Designing a minibinder for an RNA-binding protein

The target is an RNA-binding protein from Candidatus Curtissbacteria.

Target sequence: MFTQVGDLIKTLPKRSKTPDAIVALHVRRAFFDSLKKVCGDLPESVLKTARPTSFKKGVLTVKSPGLMSSELQMRAGGLMRDINETLGKKIVRSLRFRSF

Starting binder: GLSERIIRALRRRIREVDSEDNESLLAIFARHRLKRLEKLVEKLARSLSEELRERLKKLARAFRNLRKHAREKGNERLVRIADAAYRIIRRNQ

A model of the two together, with the target as the first chain:
Amino acid sequence: MFTQVGDLIKTLPKRSKTPDAIVALHVRRAFFDSLKKVCGDLPESVLKTARPTSFKKGVLTVKSPGLMSSELQMRAGGLMRDINETLGKKIVRSLRFRSF
Amino acid sequence: GLSERIIRALRRRIREVDSEDNESLLAIFARHRLKRLEKLVEKLARSLSEELRERLKKLARAFRNLRKHAREKGNERLVRIADAAYRIIRRNQ
């Protein structure tokens, strides 16, 4: 499974317009893949509490319970690096964690 | 030594958490954070490292976060466990 989203995204900036919704969908998928990898020590039921809610201007916003948001903040650097590695280039410039 | 006493105390707290509701987010994160603290205390006892001290600072914030949520749920036992873990970190900085 190595049709990398990054390969598609790398070719899109040469065009004048890329639908933001398509990019956001690929970022959300990469987030879940990276979450399983970086936070694999946590149960799947806990991982499912993290919800990517928006991706705008390089900022990926993730909403989760406060205990999980705190955990993600501790791991944010590794998580962001793995997301961008999955995407094939630096698409996500920062992570924002919001609690519910 | 001192680190062995701290590690035994952390293992007792982990067992206390395991007797709680194992499926709650409070119990899951209490257990994980206590196990991480145990590993960091073992590493700190072997070497002095600025990286380890930064990890302990982050973990201290995590235990204050745990204490907050435990208090919101009325779980005074986990409040006390989180406070004890926080004090252990403060002594090893």
């Amino acid at each position: 499974m190595f049709t990398q989203v990054g390969d598609l995204i790398k070719t899109l900036p040469k065009r004048s317009k890329t639908p933001d919704a398509i990019v956001a969908l690929h970022v959300r998928r990469a987030f879940f893949d990276s979450l399983k990898k970086v936070c694999g020590d946590l149960p799947e039921s806990v991982l499912k509490t993290a919800r990517p809610t928006s991706f705008k201007k390089g900022v990926l916003t993730v909403k989760s319970p406060g205990l999980m948001s705190s955990e993600l903040q501790m791991r944010a650097g590794g998580l962001m690096r793995d997301i961008n590695e999955t995407l094939g280039k630096k698409i996500v410039r920062s992570l924002r964690f919001r609690s519910f | 030594g001192l680190s062995e006493r701290i590690i035994r105390a952390l293992r007792r707290r982990i067992r206390e958490v395991d007797s709680e509701d194992n499926e709650s987010l409070l119990a899951i994160f209490a257990r994980h954070r206590l196990k991480r603290l145990e590993k960091l205390v073992e590493k700190l006892a072997r070497s002095l490292s600025e990286e380890l001290r930064e990890r302990l600072k982050k973990l201290a914030r995590a235990f204050r976060n745990l204490r907050k949520h435990a208090r919101e749920k009325g779980n005074e036992r986990l409040v006390r466990i989180a406070d004890a873990a926080y004090r252990i970190i403060r002594r090893n900085q």

Every structure and binding verdict here comes from a computed prediction, not a measurement.

1. Should the binder with R36→P and N65→H be considered a gain-of-binding variant? No, it loses predicted binding relative to the start. Binder R36 originally forms a salt bridge with target E71, and binder N65 rests on target S70. The variant has no reliable docked position. Proline may disrupt the binder's second helix, though either mutation could be responsible.

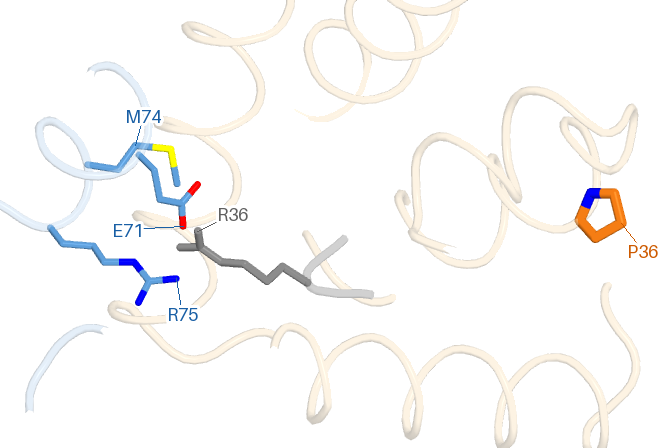
R36→P overlaid on the earlier pose, with the old side chain gray, the new one orange and target E71, M74 and R75 blue. The close-ups each come from a single predicted structure, whose polar contacts are dashed; only those that persist from model to model count as bonds in the text.

2. Does the variant with I28→F, L66→Y and H69→R retain, exceed or fall short of the running best's binding? It is predicted to fall short. Binder I28 lies against target P43 and V46, binder H69 against target G66 and L67, and binder L66 grazes that same leucine. The larger replacements may crowd the interface, but their placement is uncertain.

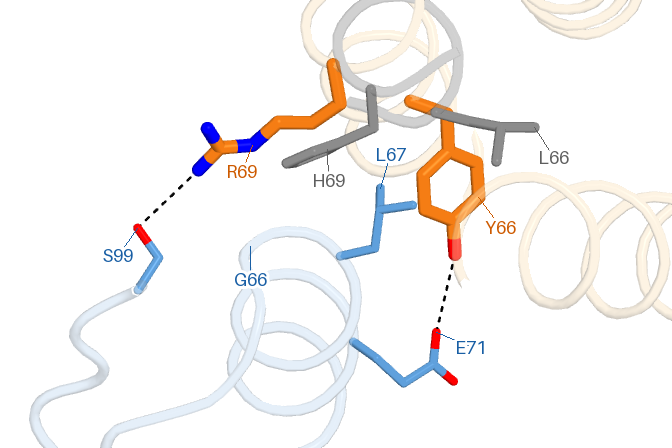
H69→R and L66→Y with target G66, L67, E71 and S99.

3. Up, down or flat: how do L25→N and N65→Q affect predicted binding? Down. Binder L25 covers target V46 and P65, while binder N65 meets target S70. No dependable pose emerges, though a polar asparagine plausibly suits that nonpolar patch less than leucine does.

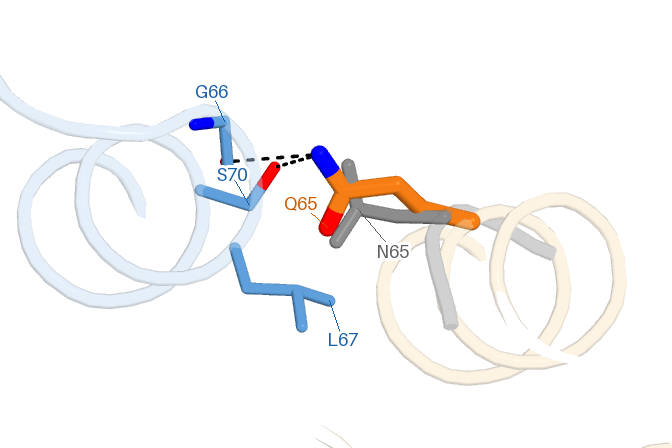
N65→Q with target G66, L67 and S70.

4. Is R33→F a gain-of-binding variant? No, modelled binding weakens. Binder R33 hydrogen-bonds to the backbone of target L67 and pairs with target E71. A phenyl ring can do neither, and removing these interactions without compensation may explain why the variant finds no convincing pose.

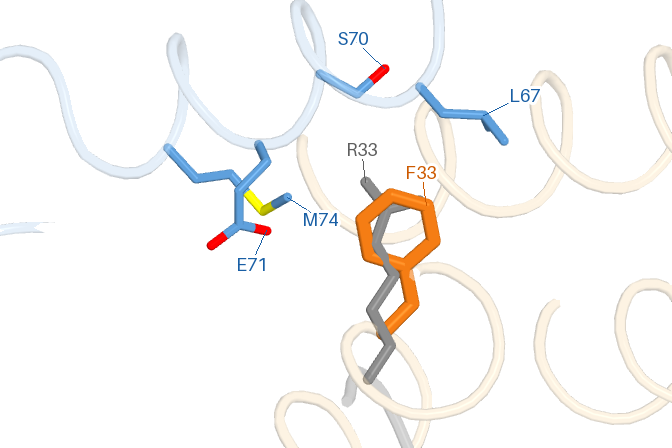
R33→F with target L67, S70, E71 and M74.

5. Do F29→Y and H32→L match, beat or trail the running best? They trail it in predicted binding. Binder F29 nestles among target L42, V46, L67, M68 and E71, with binder H32 also touching target L42. Burying tyrosine's hydroxyl could be costly, but the docking is too uncertain to tell.

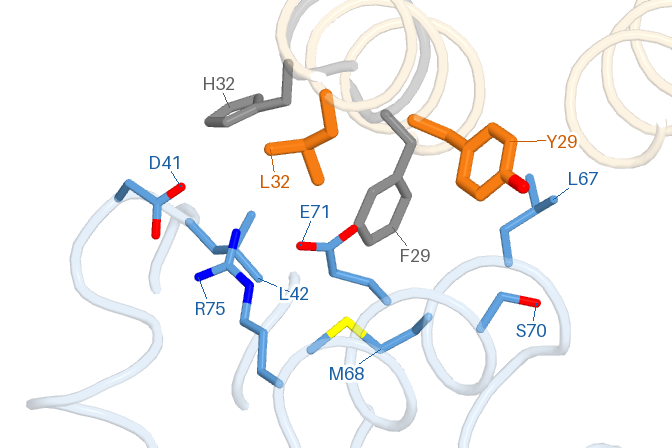
F29→Y and H32→L with target residues including D41, L42, L67 and M68.

6. Is predicted binding up, down or flat with F29→L and R33→Q? Down, so the start remains the running best. The mutations shrink the side chain in the target's hydrophobic patch and remove a charge facing target E71. Either may matter, and the new contacts cannot be assigned reliably.

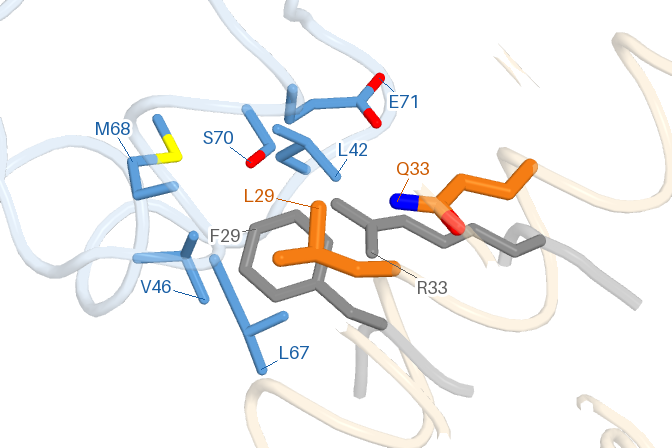
F29→L and R33→Q with target residues including L42, V46, L67 and E71.

7. Do R33→F and A62→R make a gain-of-binding variant? Yes, predicted binding improves, and both carry forward. On the binder's third helix, A62 only brushes the target, whereas R62 lies along target E71 and M74 and forms a salt bridge with the glutamate, despite the nearby positive charge of target R75. Binder F33 leans on target E71, binder R36 loses its bridge there, and binder R61 gains contact with target M74. Since R33→F alone does worse, A62→R makes the difference, probably by giving the glutamate a new partner.

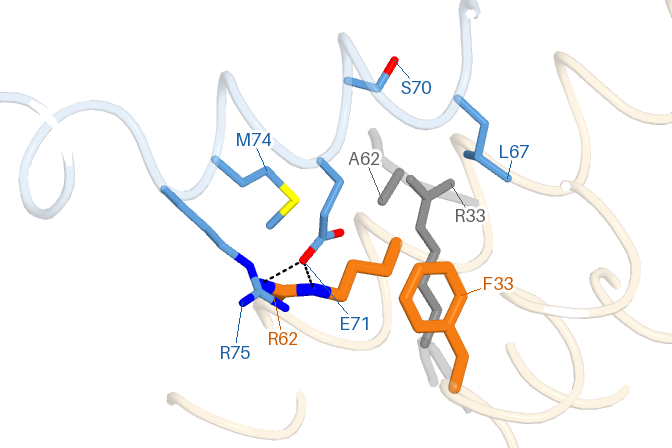
A62→R and R33→F with target L67, S70, E71, M74 and R75.

8. Does H69→Y retain, exceed or fall short of the running best's binding? It is predicted to exceed it, and is kept. Like the histidine, tyrosine sits against target G66 and L67 and hydrogen-bonds to the glycine's backbone, though a hydrogen bond to target S70 is lost here. The larger ring may cover this surface better, but the contacts alone do not explain the gain.

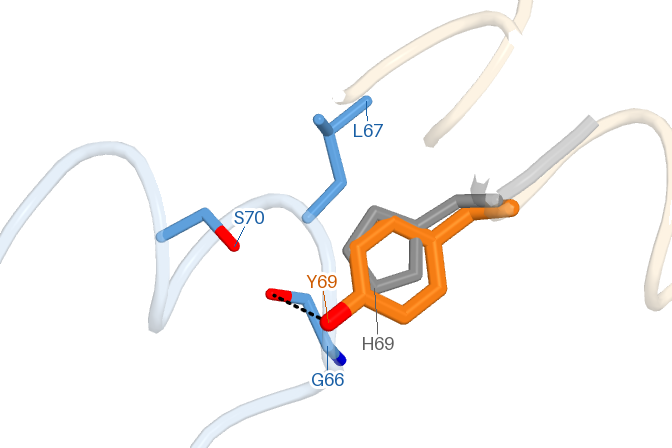
H69→Y with target G66, L67 and S70.

9. Up, down or flat: where do L25→M, H32→Y and R62→H take predicted binding? Far down, with no trustworthy pose. In the running best, binder L25 covers target V46 and P65, binder H32 hydrogen-bonds to target D41, and binder R62 pairs with target E71. A shorter, mostly neutral histidine probably cannot sustain that salt bridge, although all three mutations may contribute.

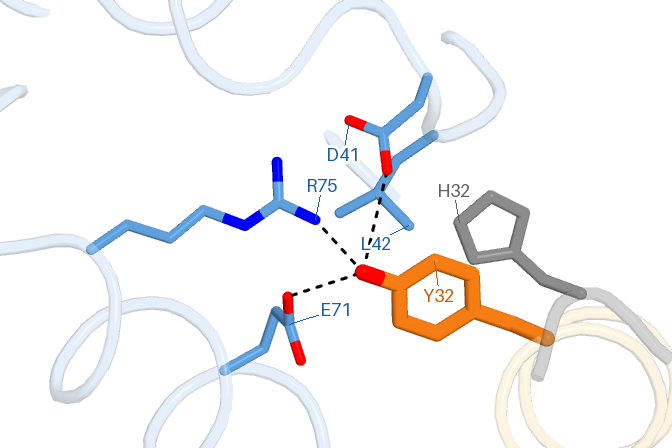
H32→Y with target D41, L42, E71 and R75.

10. Should A9→Q count as a gain-of-binding variant? No, it is predicted to be about neutral and is not kept. This position on the binder's first helix makes no lasting target contact with either side chain.

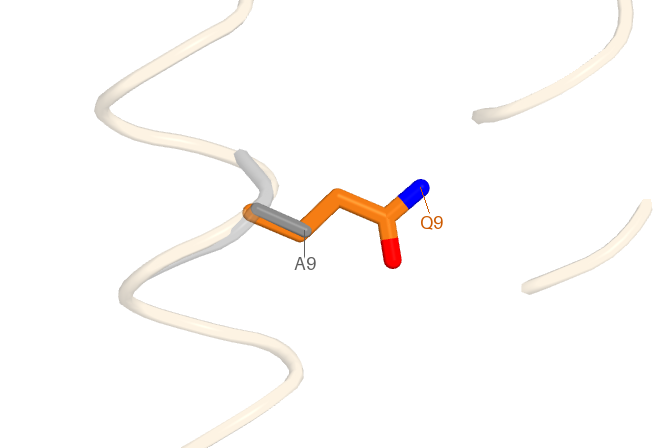
A9→Q, with no target residue close enough to draw.

11. Do I28→A and F29→M retain, exceed or fall short of the running best's binding? They roughly retain it in the prediction, and are not adopted. Alanine nearly lets go of target P43 and V46, while methionine keeps phenylalanine's partners except target M68. Binder L25 picks up target T49 and L67, perhaps offsetting the losses.

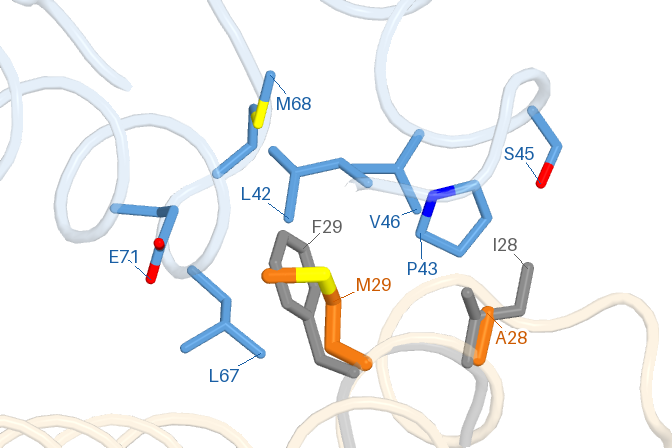
F29→M and I28→A with target residues including P43, V46, L67 and M68.

12. Is predicted binding up, down or flat with S47→G and K58→A? Far up, making this the running best. Binder position 47 sits in a loop with no steady target contact, and position 58 only skims target M74, before and after. The contacts do not explain the jump, and neither mutation can be credited alone.

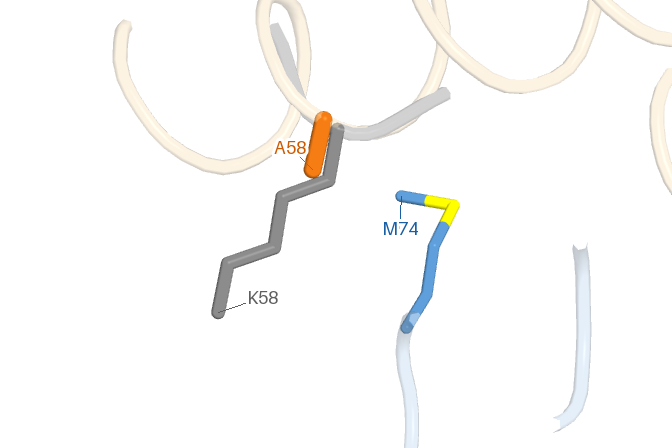
K58→A with target M74.

13. Do A58→V and R62→W give a gain in binding? No, they bring a large predicted loss and no reliable pose. Tryptophan cannot replace binder R62's salt bridge to target E71, a likely cause. Valine, near target M74, also favors helices less than alanine does.

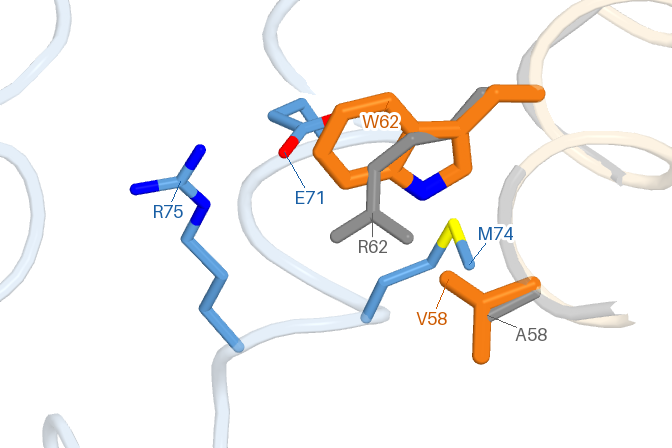
R62→W and A58→V overlaid on the earlier pose, with target E71, M74 and R75.

14. Does the variant with R36→E and R62→K match, beat or trail the running best? It trails far behind in predicted binding. Lysine preserves arginine's contacts, including the bridge to target E71. Binder R36, which by now pairs with target D41, becomes a glutamate with no steady contact. Repulsion from the target's acidic residues or lysine's different geometry could be at fault.

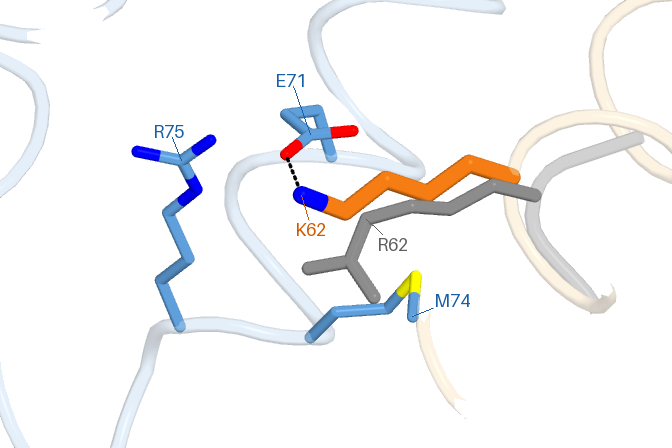
R62→K with target E71, M74 and R75.

15. Up, down or flat: how does N22→P affect predicted binding? Essentially flat, so the running best stands. Neither residue engages the target consistently, and this binder loop appears to tolerate proline's rigidity.

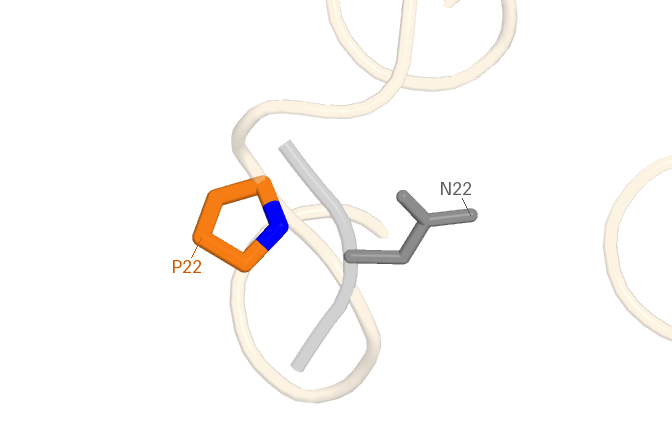
N22→P, with no target residue near enough to show.

16. Is the combination of I28→M, A58→S and L66→Q a gain-of-binding variant? No, computed binding drops sharply. Methionine keeps target V46 but trades P43 for S45, serine loses the faint touch on target M74, and glutamine still grazes target L67. Binder L26 also loses its hold on that leucine, so poorer hydrophobic packing may be responsible.

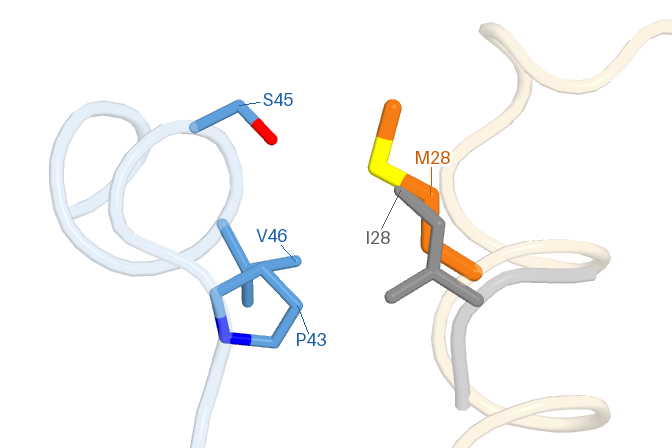
I28→M with target P43, S45 and V46.

17. Do F29→V, F33→M and L66→V retain, exceed or fall short of the running best's binding? They are predicted to fall far short, with no dependable docking. The binder gives up the F29 ring in the hydrophobic patch and the F33 ring against target E71. Valine may be too short at position 29, and both new valines could destabilize their helices.

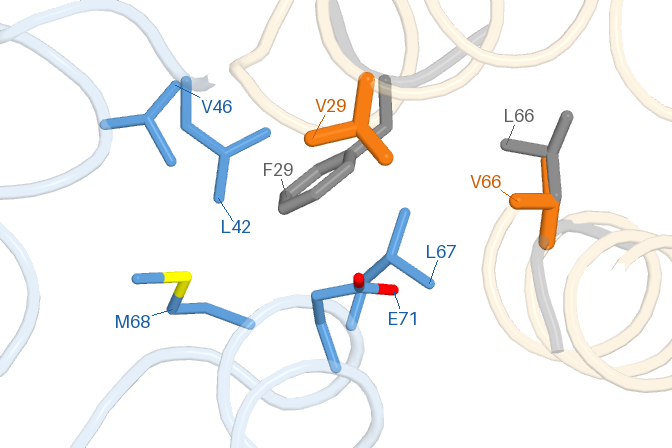
F29→V and L66→V overlaid on the earlier pose, with target L42, V46, L67, M68 and E71.

18. Is predicted binding up, down or flat with L26→A, R62→Q and Y69→F? Far down. Alanine scarcely reaches target L67, glutamine reduces the salt bridge with target E71 to a hydrogen bond, and phenylalanine lacks the hydroxyl to bond with target G66. Binder R36 regains target E71, but binder H32 loses its bond to target D41, and binder R61 and N65 slip off target M74 and S70. These losses probably add up.

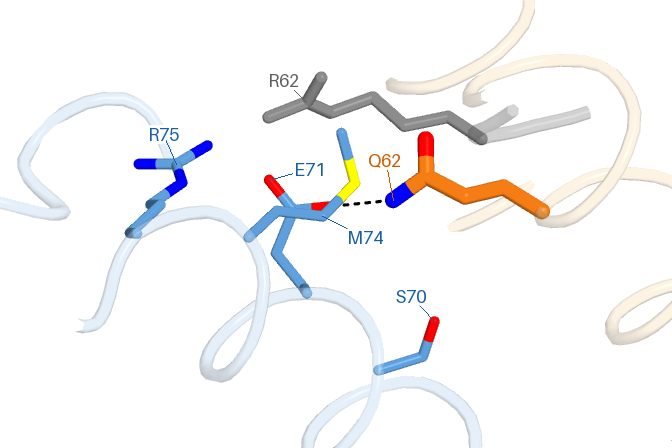
R62→Q with target S70, E71, M74 and R75.

19. Should F29→M, R36→N and R61→I be considered a gain-of-binding variant? Yes, predicted binding rises, and all three are kept. Methionine holds target V46, L67 and E71 while releasing L42 and M68. Asparagine gives up the salt bridge to target D41 but removes a positive charge near target R75. Isoleucine, like the arginine before it, rests on target M74. Less repulsion and a more nonpolar partner for that methionine may help, though the effects are not separated.

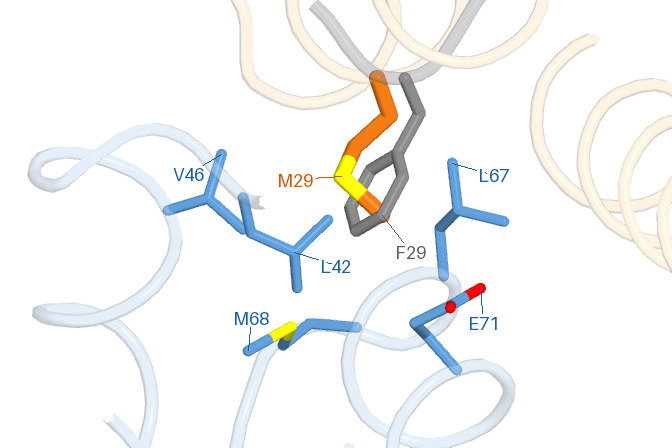
F29→M with target L42, V46, L67, M68 and E71.

The best design overall is variant 19, predicted to bind far better than the start, with a confidently modelled interface. It carries F29→M, R33→F, R36→N, S47→G, K58→A, R61→I, A62→R and H69→Y.

Final binder: GLSERIIRALRRRIREVDSEDNESLLAIMARHFLKNLEKLVEKLARGLSEELRERLKALAIRFRNLRKYAREKGNERLVRIADAAYRIIRRNQ

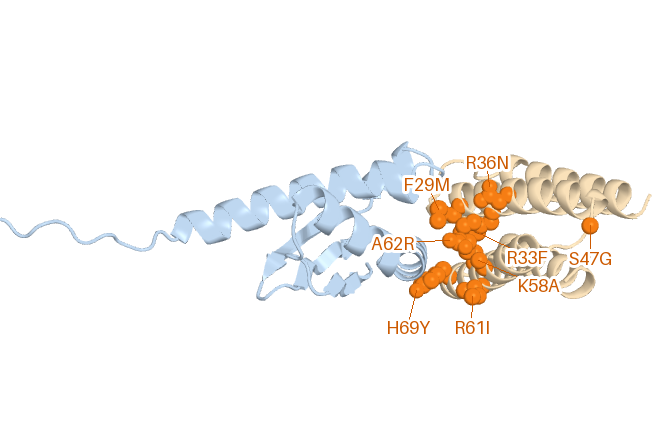
The final complex, with the target pale blue, the binder pale orange and side chains that differ from the start as orange spheres.

The predictions favor a binder whose second helix lays sizeable nonpolar side chains over target P43, V46, P65 and L67. Binder L25, L26, I28 and either methionine or phenylalanine at 29 do this, while binder H32 hydrogen-bonds to target D41. On the third helix, they favor arginine at 62 to pair with target E71 and tyrosine at 69, which in the final model hydrogen-bonds to the backbone of target G66 and to target S70. Binder I61 and N65 add packing on target M74 and S70. Glycine at binder position 47 and alanine at 58 are strongly favored as a pair, for reasons the contacts leave open.

The predictions argue against leaving target E71 without a positive partner. Replacing binder R62, putting proline or glutamate at 36, and making the nonpolar face smaller or more polar also look risky, although that evidence comes from combined mutations, and alanine at 28 is tolerated alongside methionine at 29.